The surface this binder covers is mostly helical: tryptophan and small alanines give it greasy patches, glutamates ring it with negative charge, and a loop adds an aspartate. It belongs to a tail completion protein, and the binder is an antibody Fv with a heavy chain (HC) and a light chain (LC).

Target, tail completion protein: MSDPTPIYSIRTITEQSLLAWFTTNAEWLPGVAIHAGQTDETRTVPMIILHAESARAARDLGAKPLGNFELTVKIYIYSSADDSTLEEHRQRVEVVQAIMEDDAGVKAAWTEGELYSIWIESDDEGVADRRYGNVLSYTLVAVYPPA

Starting binder, HC then LC: VH: DVQLQESGPSLVKPSQTLSLTCSVTGDRIRILGWSWIRKFPGNRLEYMGYVSFYRNTGYNPSLKSRISITRDTSKNQYYLDLNSVTTEDTATYYCANLRKGYWGQGTLVTVSA VL: DIVLTQSPATLSVTPGNSVSLSCRASQSVDSNLHWYQQKSHESPRLLIKYVKYRQSGIPSRFSGSGSGTDFTLSINSVETEDFGMYFCQQRQFFRVTFGGGTKLEIK

Backbone model:
Amino acid sequence: MSDPTPIYSIRTITEQSLLAWFTTNAEWLPGVAIHAGQTDETRTVPMIILHAESARAARDLGAKPLGNFELTVKIYIYSSADDSTLEEHRQRVEVVQAIMEDDAGVKAAWTEGELYSIWIESDDEGVADRRYGNVLSYTLVAVYPPA
Amino acid sequence: DVQLQESGPSLVKPSQTLSLTCSVTGDRIRILGWSWIRKFPGNRLEYMGYVSFYRNTGYNPSLKSRISITRDTSKNQYYLDLNSVTTEDTATYYCANLRKGYWGQGTLVTVSA
Amino acid sequence: DIVLTQSPATLSVTPGNSVSLSCRASQSVDSNLHWYQQKSHESPRLLIKYVKYRQSGIPSRFSGSGSGTDFTLSINSVETEDFGMYFCQQRQFFRVTFGGGTKLEIK
């Protein structure tokens, strides 16, 4: 396994690059587990899930035709209402937004291809059964190596 | 635009506590890591520590027994307290947010008898 | 702590010429290396974050390169307003340190 370079999906590359970025910023999120990709496994809260939900060719943004993609990225943030107040949970959400606002840092975390732009689309909050949750939706435009 | 302004005494006697205030003005911002940095004579910069508006503090280990950085969100200010100062603490003190590149103008604090 | 060694300590240049300023880290800082300019009686001004990303308002004659332990700030066609001190700064392992600086002065 040491010789072949893995071929990862565009969504996997995106999730791993964001995971690296959040790991660099872990001091701002003490006690928060950070995961790449969706799972149905029960995991310890508070937690953040970095999910590249979709990828599609981005031809109308002045980018080169090959390798350019527009991605929808969802960042899920969960806290236990048993251990956190709503305000403490919302502070975690604000920290995640601030981490994503460091454009140069996020771009520097891309080791395969290049991240061109990022913007937030929405922040949706939900409360159910002893959990607070937010979903931050971002649009990313990136250039990835050809398949 | 965001602006940072240091205020406090320019002269402090040895063994006293140096106390400085950083006043932050501008639109409401959500940024991480509000820091104090000092520049010694001879142009050496030393990172002292930070406070987060929502989270913890982190201090330079060389100062950890003497330093405290606190904040007052209602005044949009954060503070430096450095205990038991000596003449070696003479420096220009800056408040800063390194992630965004915001710096105050700096205030010279002289520690002398 | 990670020591950042900047060289040369002083660099004299005639305006219009190009220069390169070196910053070497005692161990890898990956891409977590940033550059500041400080003119006399002014606060430091952030020029470049994460090795190569210029901040808003910074002229394109400034560029950065490098990775790991060896980093370079390049200034193409130096202008008179560029003279002053230049510092590199890193944050690896949640610790911030600065280099000793390079003074850029008129020849």

Residues are numbered sequentially along each chain as shown. Binder residues carry HC or LC; those without a label are the target's. Every structure and every outcome here is computed, not measured.

At the start, HC Arg30 forms a salt bridge with Glu94, and HC Leu32 rests on Trp28, Val95 and Ala98. On the other side, LC Lys49 and LC Tyr50 both engage Asp102, while LC Phe94 covers Ala26 and Glu27. Each step edits the best design so far, the parent.

How does HC Arg99His/LC Phe93Pro look for binding? Promising: predicted binding improves, and both edits carry forward. HC Arg99, in CDR-H3, only grazes Asp102, whereas His99 sits firmly against it. LC Phe93, in CDR-L3, has no steady contact, and Pro93 just brushes Glu27. Perhaps the shorter histidine fits beside the aspartate better than the long arginine, but the two edits are not separated.

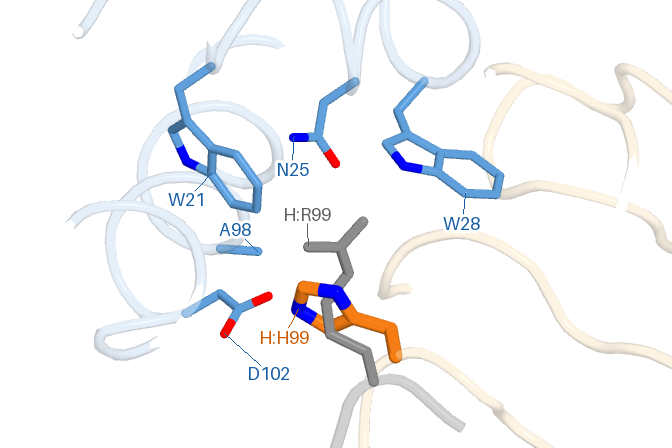
HC Arg99His near Trp21, Asn25, Trp28, Ala98 and Asp102, with the old side chain in gray, the new one in orange and the target's residues in blue. Each close-up shows one of several predicted models, with close polar atoms joined by dashes; the discussion ignores those that don't recur across predictions.

What happens to binding in the HC Tyr50Lys/LC Tyr53Trp/LC Phe94Gly variant? It likely goes down, by a large margin, so the parent stays. In the parent, HC Tyr50 (CDR-H2) hydrogen-bonds to Glu27 and covers Trp28, LC Tyr53 (CDR-L2) lies on Ala104, Lys107 and Ala108, and LC Phe94 covers Glu27. The variant's placement is too uncertain to read new contacts from. One inference is that losing two aromatic rings, at HC 50 and LC 94, costs too much contact.

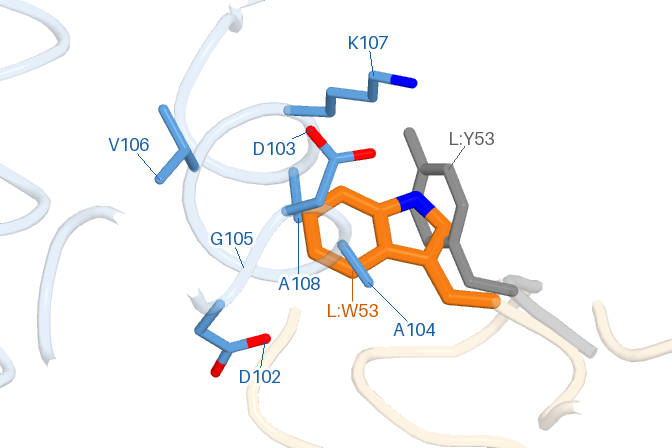
LC Tyr53Trp near Asp102, Ala104, Lys107 and Ala108, with the variant laid onto the earlier design's pose.

How is the thermodynamic favourability of binding affected by LC Phe94Tyr/LC Arg95Leu? By prediction, it is essentially unaffected, and the parent keeps Phe94 and Arg95. Tyr94 still covers Glu27 and adds a hydrogen bond to it from its own backbone. LC residue 95 has no steady contact before or after. The likely reason for the tie is that the aromatic ring at 94 is preserved.

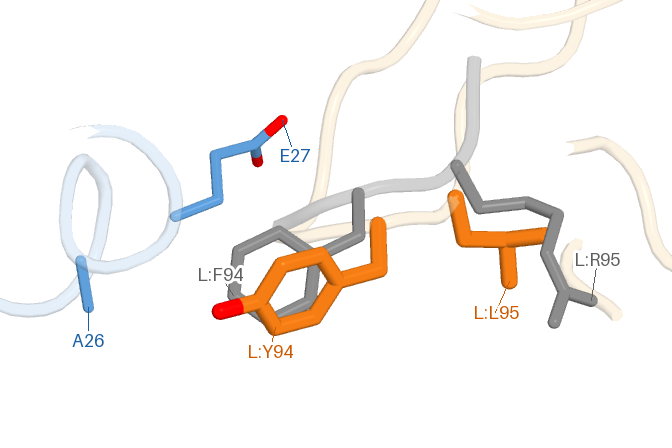
LC Phe94Tyr and LC Arg95Leu near Ala26 and Glu27.

Would the HC Tyr54Leu/LC Phe94Tyr/LC Val96Thr variant bind the target less well than the parent? No, it is predicted to bind better, and all three edits carry forward. HC Tyr54, in CDR-H2, touches Pro30 and Gln91; Leu54 keeps Gln91 and swaps Pro30 for Val95. LC Tyr94 now only skims Glu27, and LC residue 96 touches nothing steadily either way. Greasy leucine meeting greasy valine may help, though the edits arrive together.

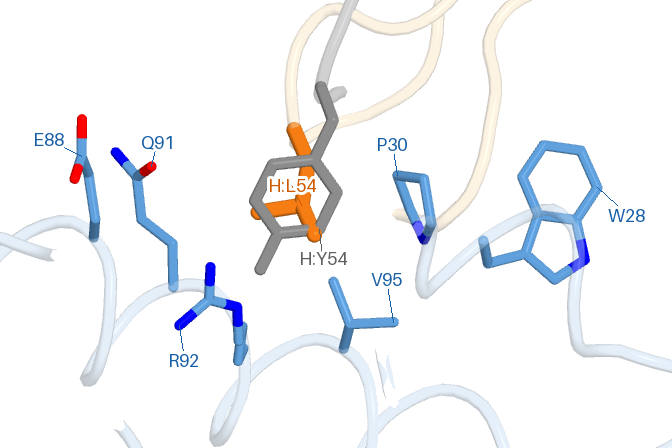
HC Tyr54Leu near Trp28, Pro30, Gln91 and Val95.

Does HC Leu54His/LC Tyr50His/LC Tyr94Asn weaken or strengthen the grip of this binder on the target? It weakens it, and severely, according to the prediction; the parent stays. LC Tyr50 is a hub, lying against Trp21, Asp102, Ala104, Gly105 and Ala108 while hydrogen-bonding to Asp102. HC Leu54 holds Gln91 and Val95, and LC Tyr94 skims Glu27. No trustworthy pose shows what replaces these contacts. Histidine's smaller ring may cover less of the LC Tyr50 site, but blame cannot be divided.

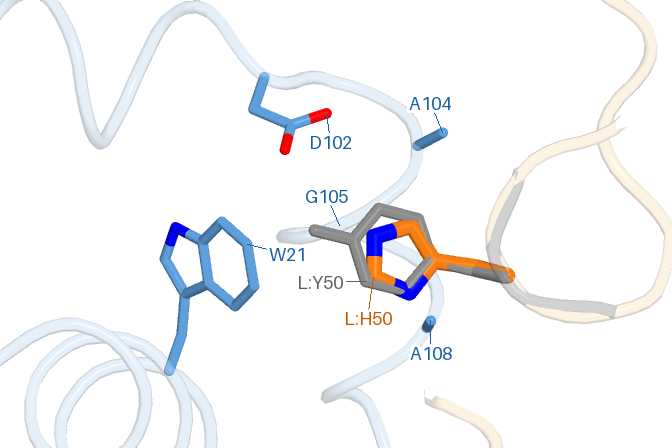
LC Tyr50His near Trp21, Asp102, Ala104, Gly105 and Ala108, with the variant laid onto the earlier design's pose.

Is this binder improved by HC Leu32Thr/HC Phe53Tyr/LC Tyr53Leu? It appears not; predicted binding worsens greatly, and the parent stays. There, HC Leu32 (CDR-H1) nestles on Trp28, Ala98 and Ile99, HC Phe53 (CDR-H2) meets Gln91, Glu94 and Val95, and LC Tyr53 covers Ala104, Lys107 and Ala108. The new pose is unreliable. Smaller side chains at HC 32 and LC 53 may leave greasy surface uncovered, but any of the three edits could be responsible.

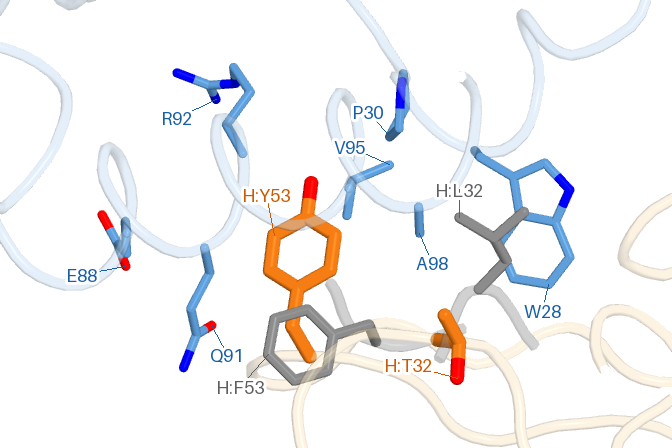
HC Phe53Tyr and HC Leu32Thr near Trp28, Gln91, Val95 and Ala98.

How does HC Leu32Trp/HC Asn56Leu/LC Pro93Asp look for binding? Poor; predicted binding deteriorates sharply, and the parent stays. Besides HC Leu32's greasy contacts, the parent has HC Asn56 (CDR-H2), whose side chain hydrogen-bonds to the backbone of Glu27, and LC Pro93, which rests on Glu27. The variant has no dependable pose. A plausible contributor is LC Asp93, which would bring negative charge towards a glutamate.

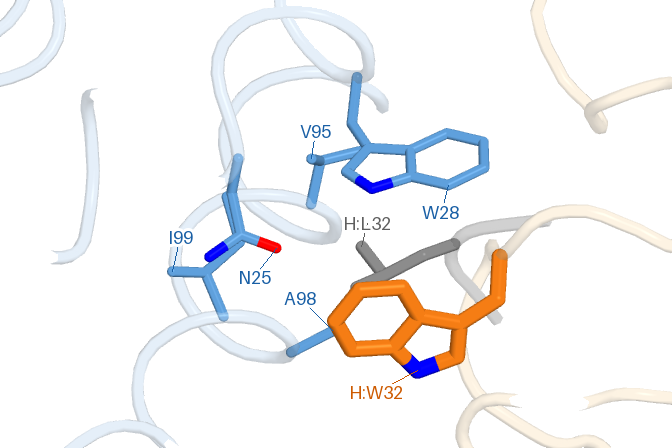
HC Leu32Trp near Asn25, Trp28, Val95, Ala98 and Ile99.

What happens to binding in the HC Ser52Asn/HC Phe53Tyr variant? It likely goes down, again by a lot, and neither edit is kept. HC Ser52, in CDR-H2, rests on Trp28, and HC Phe53 on Gln91, Glu94 and Val95; both replacements lose steady contact. HC Tyr50 also lets go of Glu27, and HC Leu54 of Val95, while LC Lys49 gains Ala104. Asparagine's extra bulk over serine may disturb this tight patch, though the pair is not separated.

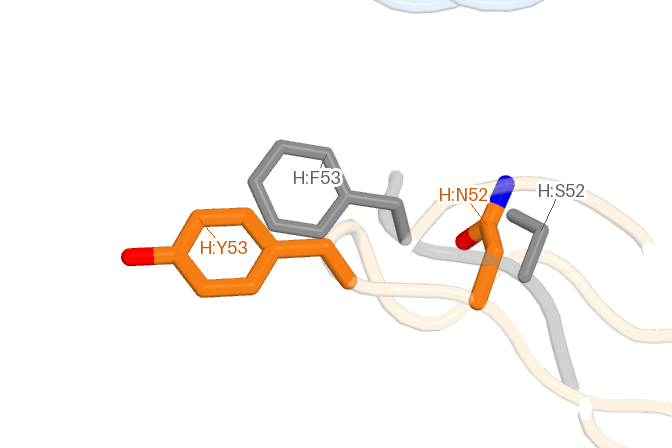
HC Phe53Tyr and HC Ser52Asn, with the old binder laid onto the new pose and no target residue close enough to be drawn.

How is the thermodynamic favourability of binding affected by HC Tyr50Asn/LC Pro93Asn? It goes down, the prediction says, and the parent stays. HC Asn50 still touches Trp28 but loses both its hydrogen bond to Glu27 and its packing there, while LC Asn93 merely skims Glu27. HC Arg30 and HC Ile31 gain contacts around Gln91 and Glu94, yet HC Ser52, HC Leu54 and HC Asn56 each lose one. Asparagine is probably too small to do tyrosine's work.

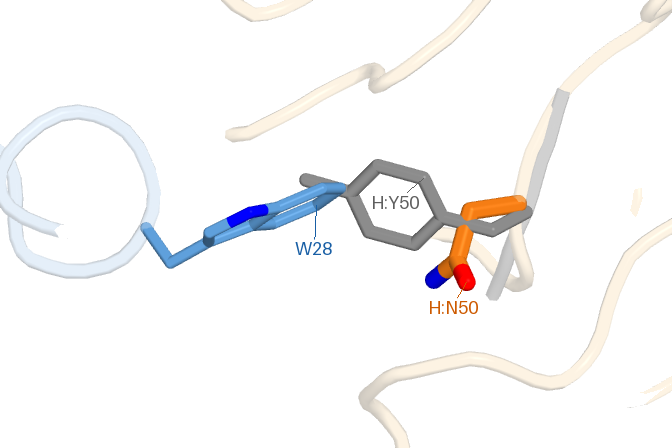
HC Tyr50Asn near Trp28, with the old binder laid onto the new pose.

Would the HC Ser52Thr/LC Tyr53Lys variant bind the target less well than the parent? Yes, less well, by prediction, so the parent stays. HC Thr52 still rests on Trp28. LC Lys53 keeps Ala104 but gives up Lys107 and Ala108, and HC Leu54 loses Val95. A lysine facing the target's Lys107 sets like charges near each other, which may explain part of the drop.

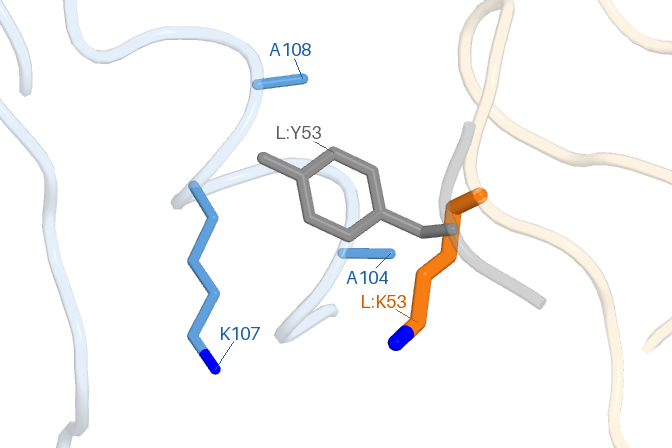
LC Tyr53Lys near Ala104, Lys107 and Ala108.

Does HC Leu32Val/HC Tyr50Phe/LC Tyr94His weaken or strengthen this binder's grip? It weakens it markedly, as predicted, and the parent stays. HC Val32 holds Trp28 and Val95 but drops Ala98 and Ile99. HC Phe50 still covers Glu27 and Trp28, but without tyrosine's hydroxyl it cannot make the hydrogen bond to Glu27. LC His94 gains a backbone hydrogen bond to Glu27, and HC His99 gains one to the backbone of Ala98. These modest changes don't fully explain so large a drop.

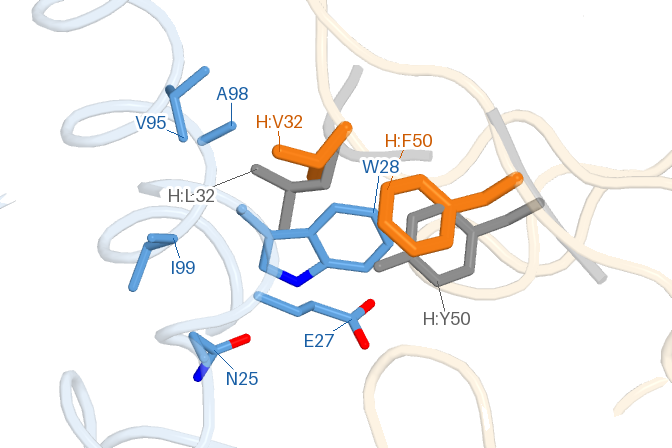
HC Leu32Val and HC Tyr50Phe near Glu27, Trp28, Val95, Ala98 and Ile99.

Is this binder improved by HC Gly33Lys/HC Leu54Phe? It appears not; predicted binding worsens greatly, and the parent stays. HC Gly33, in CDR-H1, only grazes Trp28, and HC Leu54 holds Gln91 and Val95. No reliable pose shows the new contacts. A long, charged lysine probably fits poorly where glycine leaves almost no side chain, but phenylalanine's share is unknown.

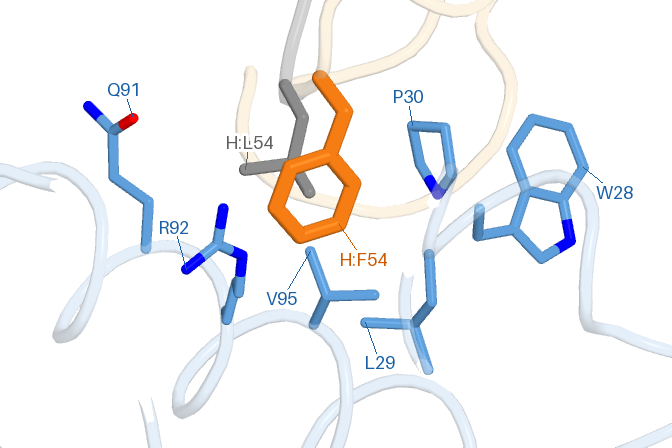
HC Leu54Phe near Trp28, Pro30, Gln91 and Val95, with the variant laid onto the earlier design's pose.

How does HC Ile31Val/HC Phe53Tyr/LC Asn32Leu look for binding? Promising: predicted binding improves, and all three edits carry forward. HC Val31 (CDR-H1) settles on Glu94 and Val95, where Ile31 had no steady contact. The side chain of HC Tyr53 hydrogen-bonds to the backbone of Trp28 and touches Gln91, Arg92 and Val95. LC Leu32 (CDR-L1) turns a glancing touch on Thr24 into a firm one. HC Tyr50 loses Glu27, so there is a cost. Tyrosine's hydroxyl, absent from phenylalanine, may help at HC 53, even though the same edit sits in two failed combinations.

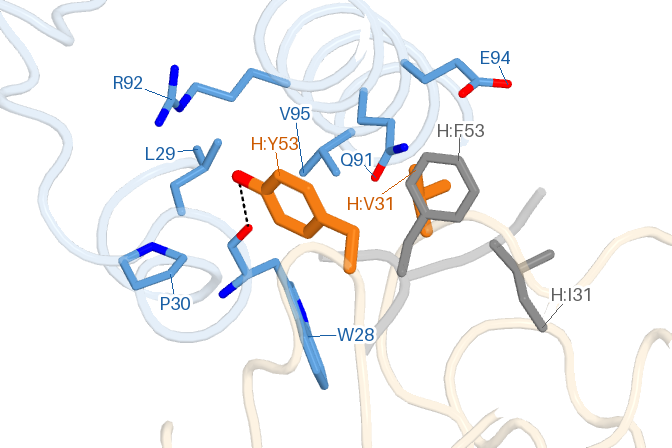
HC Phe53Tyr and HC Ile31Val near Trp28, Gln91, Arg92, Glu94 and Val95.

What happens to binding in the HC Arg30Met/HC Leu32Gly/LC Tyr94Leu variant? It likely goes down, and steeply; the parent stays. HC Arg30 forms salt bridges with Glu87 and Glu94, whereas Met30 only touches Gln91. HC Gly32 loses Trp28 and Ala98. LC Leu94 keeps a backbone hydrogen bond to Glu27 but no longer packs there. HC Arg28 picks up a salt bridge with Glu94, which evidently doesn't compensate. Removing positive charge opposite two glutamates is a likely part of the loss.

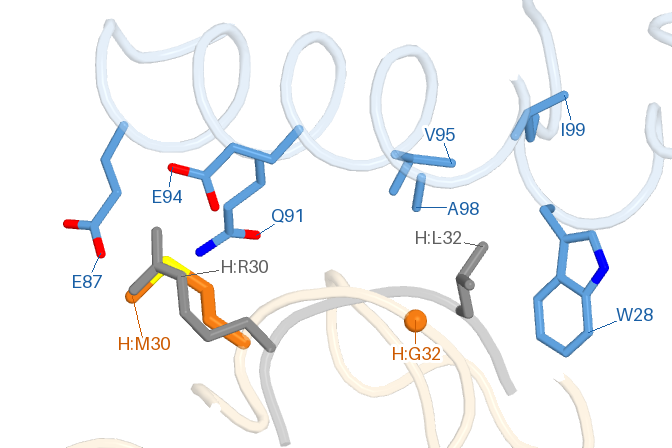
HC Arg30Met and HC Leu32Gly near Trp28, Glu87, Gln91, Glu94 and Ala98.

The best design is therefore the one carrying HC Ile31Val/Phe53Tyr/Tyr54Leu/Arg99His and LC Asn32Leu/Phe93Pro/Phe94Tyr/Val96Thr. It is predicted to bind far better than the start.

Final binder, HC then LC: VH: DVQLQESGPSLVKPSQTLSLTCSVTGDRIRVLGWSWIRKFPGNRLEYMGYVSYLRNTGYNPSLKSRISITRDTSKNQYYLDLNSVTTEDTATYYCANLHKGYWGQGTLVTVSA VL: DIVLTQSPATLSVTPGNSVSLSCRASQSVDSLLHWYQQKSHESPRLLIKYVKYRQSGIPSRFSGSGSGTDFTLSINSVETEDFGMYFCQQRQPYRTTFGGGTKLEIK

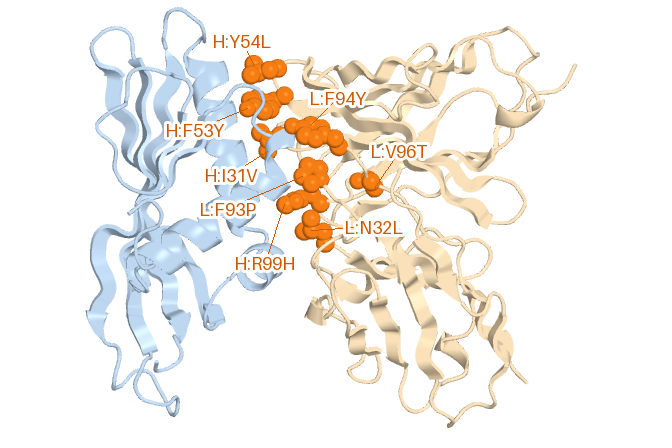
The whole final complex, with the target in pale blue, the binder in pale orange and the side chains that differ from the start as orange spheres.

What does this target want from a binder? The predictions favor a greasy, mid-sized leucine at HC 32 over Trp28 and Ala98; threonine, tryptophan, valine and glycine all appear in losing combinations. They favor tyrosine at HC 50 and at LC 50 and 53, where every replacement tried comes with a loss. At HC 54, leucine does better than tyrosine, histidine or phenylalanine in the company tested. HC 53 accepts an aromatic, with tyrosine in the best design.

Charge should complement the target: arginine at HC 30 faces Glu87 and Glu94, and LC Lys49, never varied, pairs with Asp102. Near Glu27, an aromatic at LC 94 and proline at LC 93 look safest, along with asparagine at HC 56. Small residues suit HC 33 and HC 52, beside Trp28.

What to avoid, then, is shrinking the tyrosines, adding negative charge near Glu27, placing lysine near Lys107, or crowding Trp28. Because no edit was tested alone, each of these lessons is a lead rather than a proof.